# Tuning a minibinder against a DUF771 protein

The target is a DUF771 domain-containing protein from Bacillota.

Target sequence: MNKKIWWTMKDLEQATGYSDDWLKENVLLRPCYKKILDLENGGFVYYPEKRGEKWMFIAARMQEFLEKYFVQIFGR

Starting binder sequence: SGNYTEKEKEAYLKKVIKKVKKKVIKAYLDHHDGKITGDQKMNKINEAIGDGLKEALKVMLTSKDKRAAIRAMKKGIDEAKEEALALIAQ

Here is the predicted structure of the unmutated complex.
Amino acid sequence: MNKKIWWTMKDLEQATGYSDDWLKENVLLRPCYKKILDLENGGFVYYPEKRGEKWMFIAARMQEFLEKYFVQIFGR
Amino acid sequence: SGNYTEKEKEAYLKKVIKKVKKKVIKAYLDHHDGKITGDQKMNKINEAIGDGLKEALKVMLTSKDKRAAIRAMKKGIDEAKEEALALIAQ
């Protein structure tokens, strides 16, 4: 079974069951999470800044993050 | 340290990407040869990416430079995957 190296936003939606708007508002764009998630800061999420850029996630790292923080993020 | 020229940063980035590409290709070939499992392959690739980006970003101080390095690394990794698959198909 081939696992992806990178996830798209669609992959993240499928893994979590939440929409891209929800994920951005409640996780990805919150400063406390962006600080550790951003690839520029040693994380595993590429934050698009230019028109046409796509979100990219290092798949294994994102999966570990979701497993570790699931209740804190999604148990609201 | 942070006193590299633009030309030196570009050359360093290319070196780091080349090293990561070799590790990615090796992981694919080792899996194909039965030397490692699929999970071991993906773990080795993820380690190579993480280590490579940590190294490349040491010389990139601005967000612009860091983002360019990340995009170049991704492009290199995608190329390495395609190179490995082409080798396997021979």

All structures and binding changes here are computed predictions, not measurements.

## 1. Isoleucine 70 to leucine

Does mutating binder isoleucine 70 to leucine at least match the template, meaning the best design so far?

Prediction: No, it falls far short. Ile70, in the binder's third helix, rests against target Leu39 and Tyr46, while the candidate cannot be placed reliably. Leucine is similarly hydrophobic, so side-chain shape probably matters.

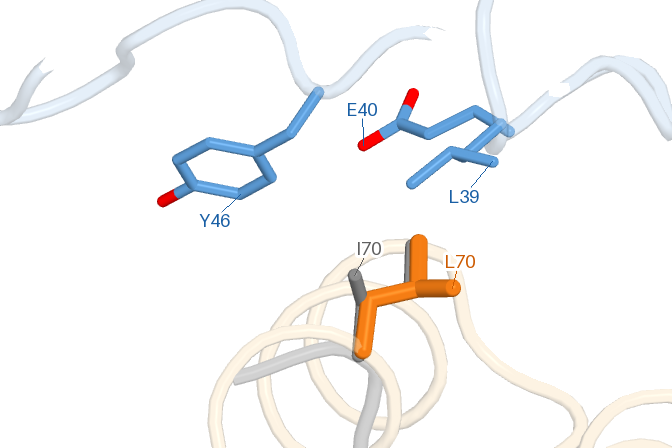
Isoleucine 70 (gray) to leucine (orange), with target Leu39, Glu40 and Tyr46 in blue. Dashes in these pictures mark polar contacts in a single prediction; the text counts only contacts that most of the models share.

## 2. Arginine 67 to glutamate

Would skipping arginine 67 to glutamate mean missing a better binder?

Prediction: No, binding declines sharply. Binder Arg67 forms salt bridges with target Glu40, Glu49 and Glu53, and hydrogen bonds with Tyr46 and the Tyr47 backbone. No dependable complex emerges with glutamate, which this acidic patch probably repels.

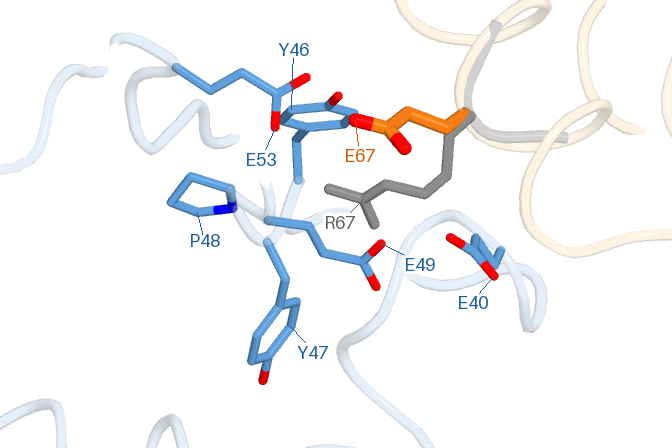
Arginine 67 to glutamate, overlaid on the template's pose near target Glu40, Glu49 and Glu53.

## 3. Arginine 67 to asparagine

Is arginine 67 to asparagine better than the template, worse, or the same?

Prediction: Much worse, with an uncertain binding mode. Asparagine is short and neutral, so it cannot replace the salt bridges to the target's glutamates. Merely avoiding repulsion appears insufficient.

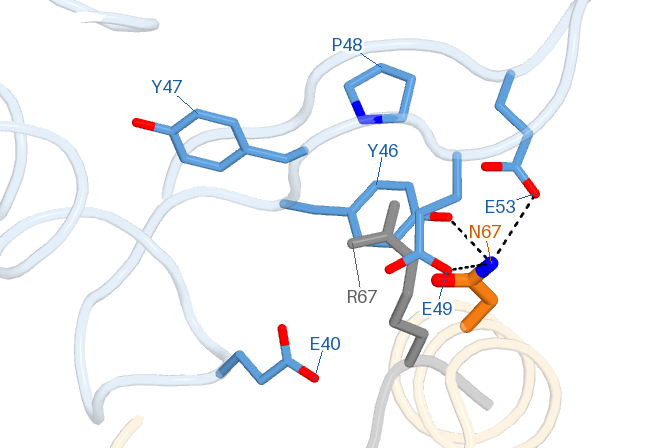
Arginine 67 to asparagine, beside target Glu40, Tyr46, Glu49 and Glu53.

## 4. Aspartate 78 to leucine

Would aspartate 78 to leucine be a step backward for this binder?

Prediction: Yes, a large one. Binder Asp78 only grazes target Trp6, yet the candidate has no convincing placement. So slight a contact does not explain the loss.

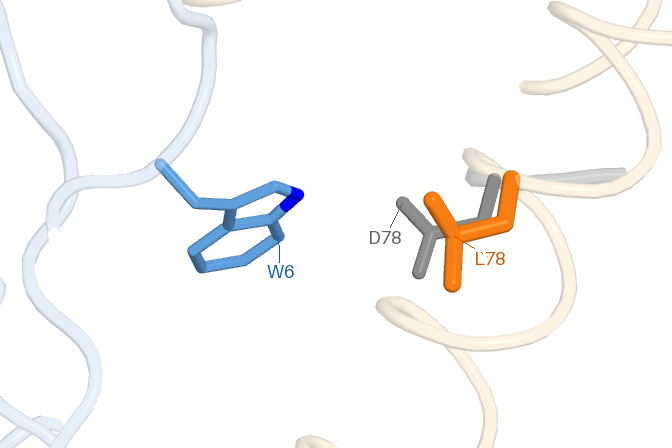
Aspartate 78 to leucine, overlaid on the template's pose near target Trp6.

## 5. Arginine 67 to lysine, lysine 74 to histidine

After mutating arginine 67 to lysine and lysine 74 to histidine, does binding go down?

Prediction: Yes, it goes down, and the new contacts are uncertain. Lysine keeps the charge of binder Arg67 but lacks its broad hydrogen-bonding head. Histidine may fit poorly where binder Lys74 lies against target Trp6 and Met56. Either mutation could be responsible.

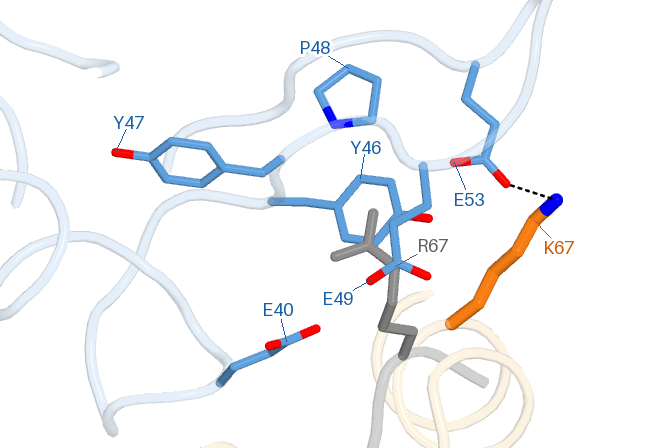
Arginine 67 to lysine, beside target Glu40, Tyr46, Glu49 and Glu53.

## 6. Lysine 66 to histidine

Is lysine 66 to histidine an upgrade or a downgrade?

Prediction: A steep downgrade. Binder Lys66 lies along target Glu40, whereas the candidate finds no clear position. A long, positive side chain plausibly suits that acidic neighbor better than a mostly neutral ring.

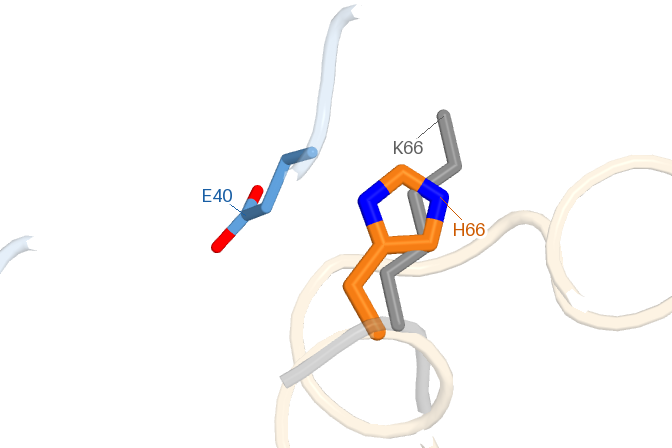
Lysine 66 to histidine, overlaid on the template's pose near target Glu40.

## 7. Lysine 66 to serine, arginine 71 to glycine

With the template as the bar, does lysine 66 to serine plus arginine 71 to glycine clear it?

Prediction: No, it misses widely and docks unreliably. Binder Arg71 packs against and hydrogen bonds to target Tyr46, and forms a salt bridge with Glu53. Glycine removes that side chain and may loosen the helix, while serine may not reach target Glu40. Their effects cannot be separated.

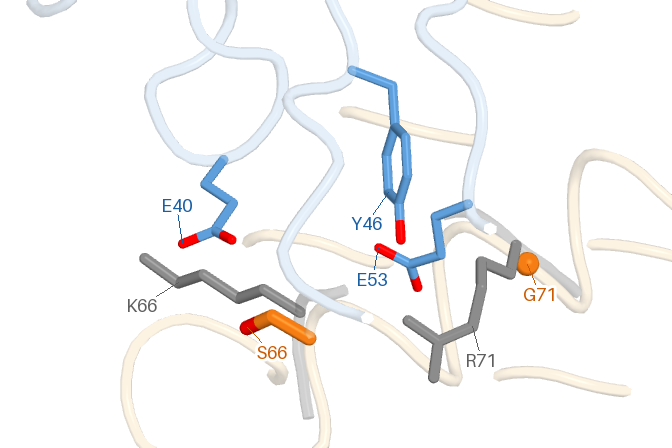
Lysine 66 to serine and arginine 71 to glycine, overlaid near target Glu40, Tyr46 and Glu53.

## 8. Leucine 57 to tryptophan, lysine 66 to asparagine

Would dropping the candidate with leucine 57 to tryptophan and lysine 66 to asparagine sacrifice a better binder?

Prediction: No, binding is far weaker, with no trustworthy arrangement. Binder Leu57, in the second helix, only brushes target Leu39. Given candidate 6, losing binder Lys66 could be enough, though tryptophan's bulk may contribute.

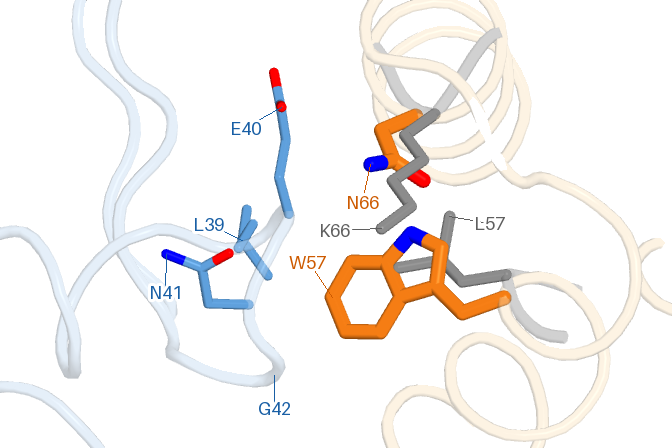
Leucine 57 to tryptophan and lysine 66 to asparagine, overlaid near target Leu39 and Glu40.

## 9. Arginine 67 to isoleucine, isoleucine 70 to phenylalanine

How does arginine 67 to isoleucine plus isoleucine 70 to phenylalanine compare with the template?

Prediction: Far worse, and its placement is unresolved. Isoleucine cannot pair with the target's glutamates, and phenylalanine may crowd target Leu39 and Tyr46. Both binder positions are also sensitive when mutated alone.

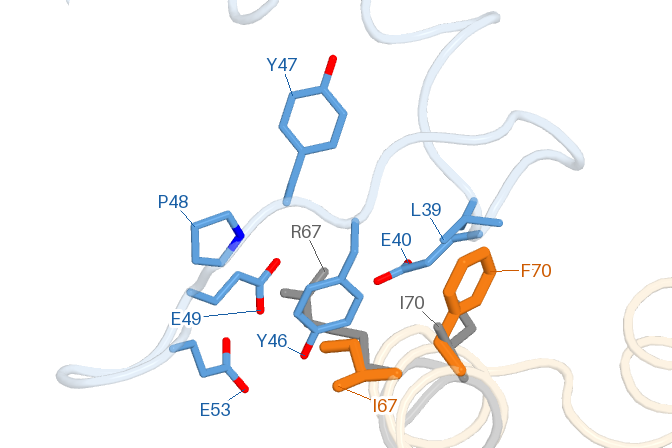
Arginine 67 to isoleucine and isoleucine 70 to phenylalanine, overlaid near target Leu39, Glu40 and Tyr46.

## 10. Arginine 71 to histidine

Does arginine 71 to histidine set the binder back?

Prediction: Yes, binding worsens, and the complex is poorly defined. Shorter and mostly uncharged, histidine probably cannot engage target Tyr46 and Glu53 together as arginine does.

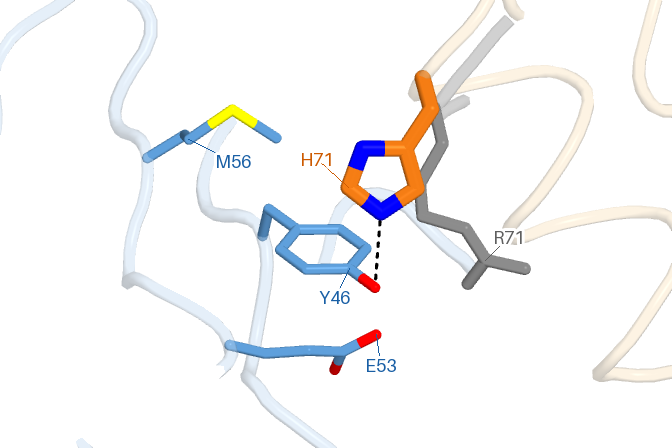
Arginine 71 to histidine, beside target Tyr46, Glu53 and Met56.

## 11. Isoleucine 49 to serine, arginine 67 to phenylalanine

Does binding fall with isoleucine 49 to serine and arginine 67 to phenylalanine?

Prediction: Yes, steeply, leaving no credible docking. Binder Ile49 lightly touches target Ile5, Trp6 and Ile58, a hydrophobic surface unlikely to favor serine. Losing the salt bridges of binder Arg67 could, however, explain the fall by itself.

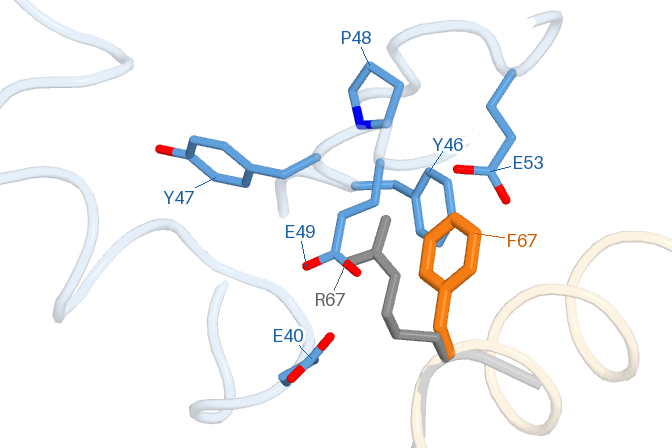
Arginine 67 to phenylalanine, overlaid near target Glu40, Tyr46, Glu49 and Glu53.

## 12. Glycine 38 to glutamate, isoleucine 77 to valine

Is glycine 38 to glutamate plus isoleucine 77 to valine an upgrade or a downgrade?

Prediction: An upgrade, and both mutations enter the template. Binder Gly38 has no lasting target contact, but Glu38 leans on target Lys3 and hydrogen bonds to its backbone. Binder Val77 keeps isoleucine's contact with target Ile5 and adds Trp6.

Elsewhere, binder Asn46 now meets target Ile58, while target Trp6 gains packing from binder Ile49 and a hydrogen bond from binder Asp78. The helices may be seated more closely, though neither mutation can take sole credit.

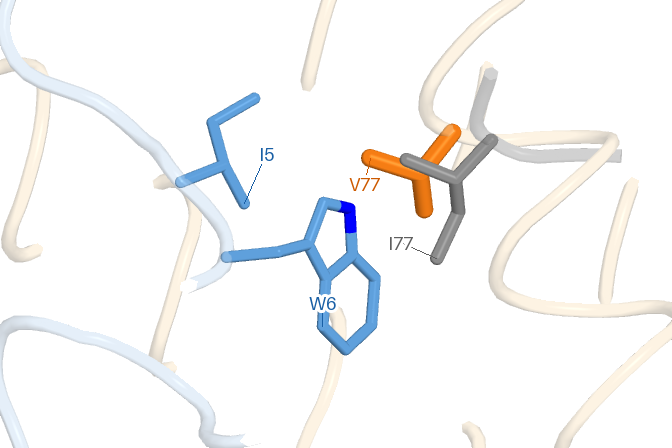
Isoleucine 77 to valine, beside target Ile5 and Trp6.

## 13. Isoleucine 45 to tyrosine

Does isoleucine 45 to tyrosine bind at least as well as the template?

Prediction: No, it falls short. Binder Ile45 sits against target Ile5, while the candidate's geometry is uncertain. A large ring with a polar tip may not fit this aliphatic contact.

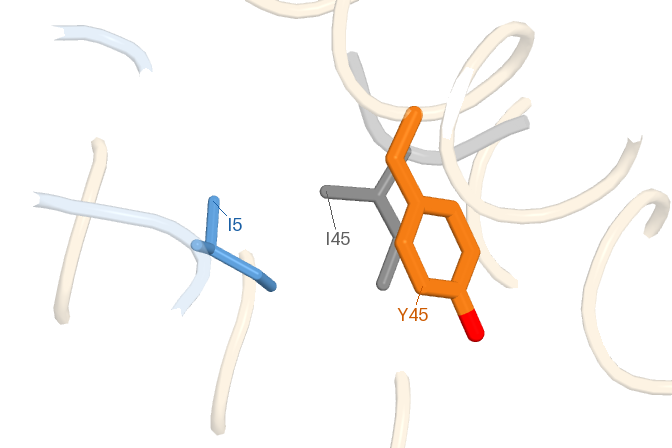
Isoleucine 45 to tyrosine, beside target Ile5.

## 14. Leucine 57 to phenylalanine

Would leaving out leucine 57 to phenylalanine mean missing a better binder?

Prediction: Yes, it binds better and becomes the template. Binder Leu57 only skims target Leu39 and Glu40, whereas Phe57 packs against Glu40, probably filling spare space. An aromatic ring can therefore fit here, though tryptophan's role in candidate 8 remains unknown.

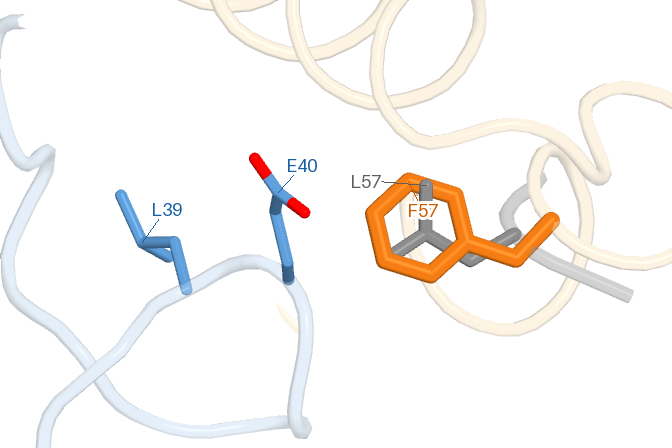
Leucine 57 to phenylalanine, beside target Leu39 and Glu40.

## 15. Asparagine 46 to alanine

Is asparagine 46 to alanine better than the template, worse, or the same?

Prediction: Far better, and it is carried forward. Binder Asn46 contacts target Ile58, while Ala46 rests against target Arg61. Binder Met42 and Ile49 gain packing with target Lys4 and Ile58, respectively, and binder Lys66 hydrogen bonds to the target's Glu40 backbone. Binder Arg71 stops packing against target Tyr46 but keeps its hydrogen bond.

Alanine is small and favors helices, so it may let the second helix settle more snugly, with effects across the interface.

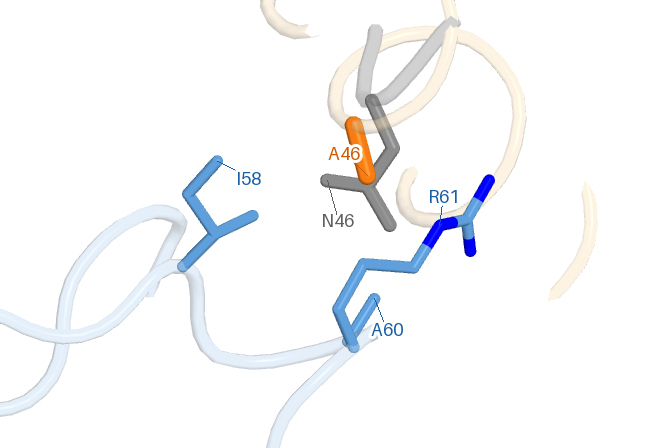
Asparagine 46 to alanine, beside target Ile58, Ala60 and Arg61.

## 16. Asparagine 43 to aspartate, alanine 56 to leucine

Would asparagine 43 to aspartate plus alanine 56 to leucine be a step backward?

Prediction: No, more like standing still, and neither is kept. Binder Asn43 scarcely reaches target Ala60, while Asp43 forms a salt bridge with target Arg61. Binder position 56 makes no persistent contact either way. The new bridge may only repay the cost of displacing water.

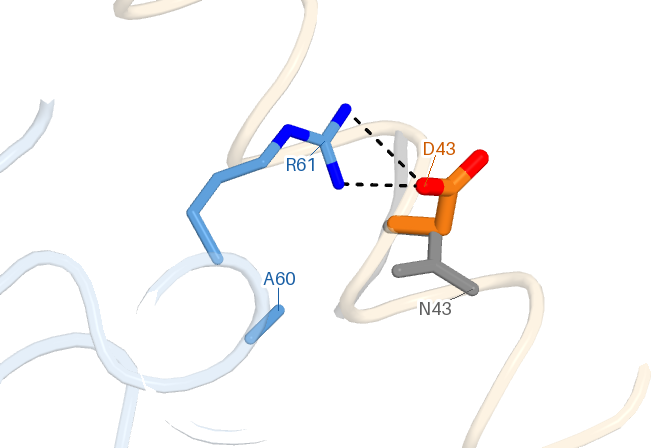
Asparagine 43 to aspartate, beside target Ala60 and Arg61.

## 17. Serine 63 to tyrosine

After mutating serine 63 to tyrosine, does binding go down?

Prediction: Yes, it goes down. Binder Ser63 hydrogen bonds to target Glu40. Tyrosine instead packs against target Glu40 and Glu49 and hydrogen bonds to the latter. Meanwhile, binder Lys66 loses its bond to the target backbone, and binder Arg67 loses its Glu40 packing and Glu49 salt bridge. The ring seems to cost its neighbors more than it adds.

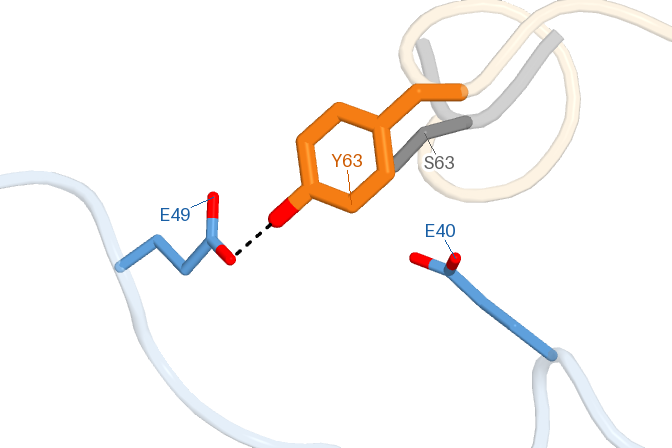
Serine 63 to tyrosine, beside target Glu40 and Glu49.

## 18. Arginine 67 to lysine, isoleucine 70 to methionine

Is arginine 67 to lysine plus isoleucine 70 to methionine an upgrade or a downgrade?

Prediction: A severe downgrade. Binder Lys67 retains only the packing with target Tyr46 and the bridge to Glu53, and approaches the like-charged target Lys50. Binder Met70 adds target Trp6 and Met56 to isoleucine's contacts, and binder Ser63 gains a hydrogen bond to target Glu49.

However, binder Tyr28 loses its packing with target Ile5, and target Glu40 loses its packing with binder Phe57 and its backbone bond to binder Lys66. These losses apparently outweigh the gains, with each mutation's share unclear.

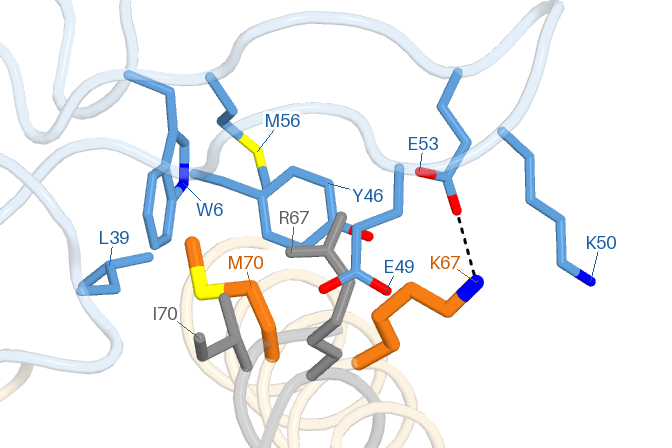
Arginine 67 to lysine and isoleucine 70 to methionine, beside target Trp6, Tyr46, Lys50 and Glu53.

## 19. Leucine 29 to lysine

Does leucine 29 to lysine meet the bar set by the template?

Prediction: Yes, it roughly matches it, and the template stays unchanged. Neither side chain at this site in the binder's first helix steadily touches the target, which probably explains the tolerance.

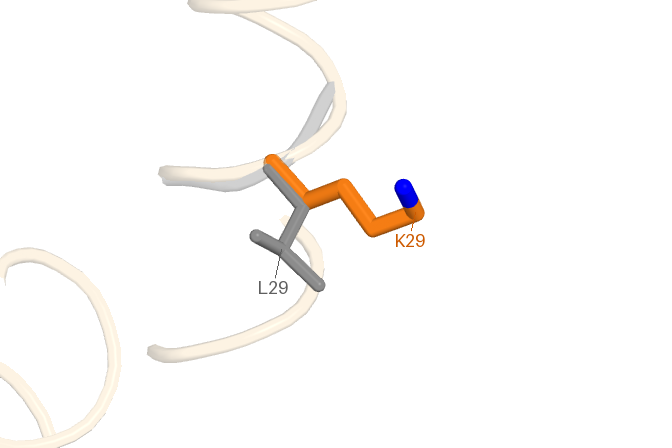
Leucine 29 to lysine, with no target residue near enough to draw.

## What this target wants from a binder

The best design is candidate 15, predicted to bind far better than the start. It carries glycine 38 to glutamate, asparagine 46 to alanine, leucine 57 to phenylalanine and isoleucine 77 to valine.

Final binder sequence: SGNYTEKEKEAYLKKVIKKVKKKVIKAYLDHHDGKITEDQKMNKIAEAIGDGLKEAFKVMLTSKDKRAAIRAMKKGVDEAKEEALALIAQ

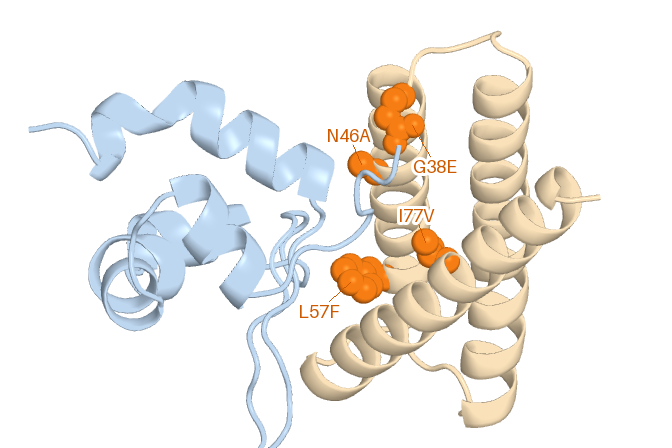
The final complex, with the target pale blue, the binder pale orange and the mutated side chains as orange spheres.

At the target's acidic loop residues Glu40, Glu49 and Glu53, the predictions favor long, positive binder side chains: Arg67, supported by Lys66 and Arg71. A small hydrogen-bonding Ser63 and an aromatic Phe57 complete the binder's grip on Glu40, while its beta-branched Ile70 fits target Leu39 and Tyr46.

Over target Ile5, Trp6, Met56 and Ile58, they favor aliphatic packing from binder Met42, Ile45, Ile49, Val77 and the stem of Lys74, with a small Ala46 facing target Arg61. Acidic residues border this patch, with binder Glu38 and Asp39 engaging target Lys3, and binder Asp78 hydrogen bonding to target Trp6.

The predictions argue against replacing binder Arg67, shortening Lys66 or Arg71, reshaping Ile70, putting leucine at position 78, or placing a bulky tyrosine at position 45 or 63.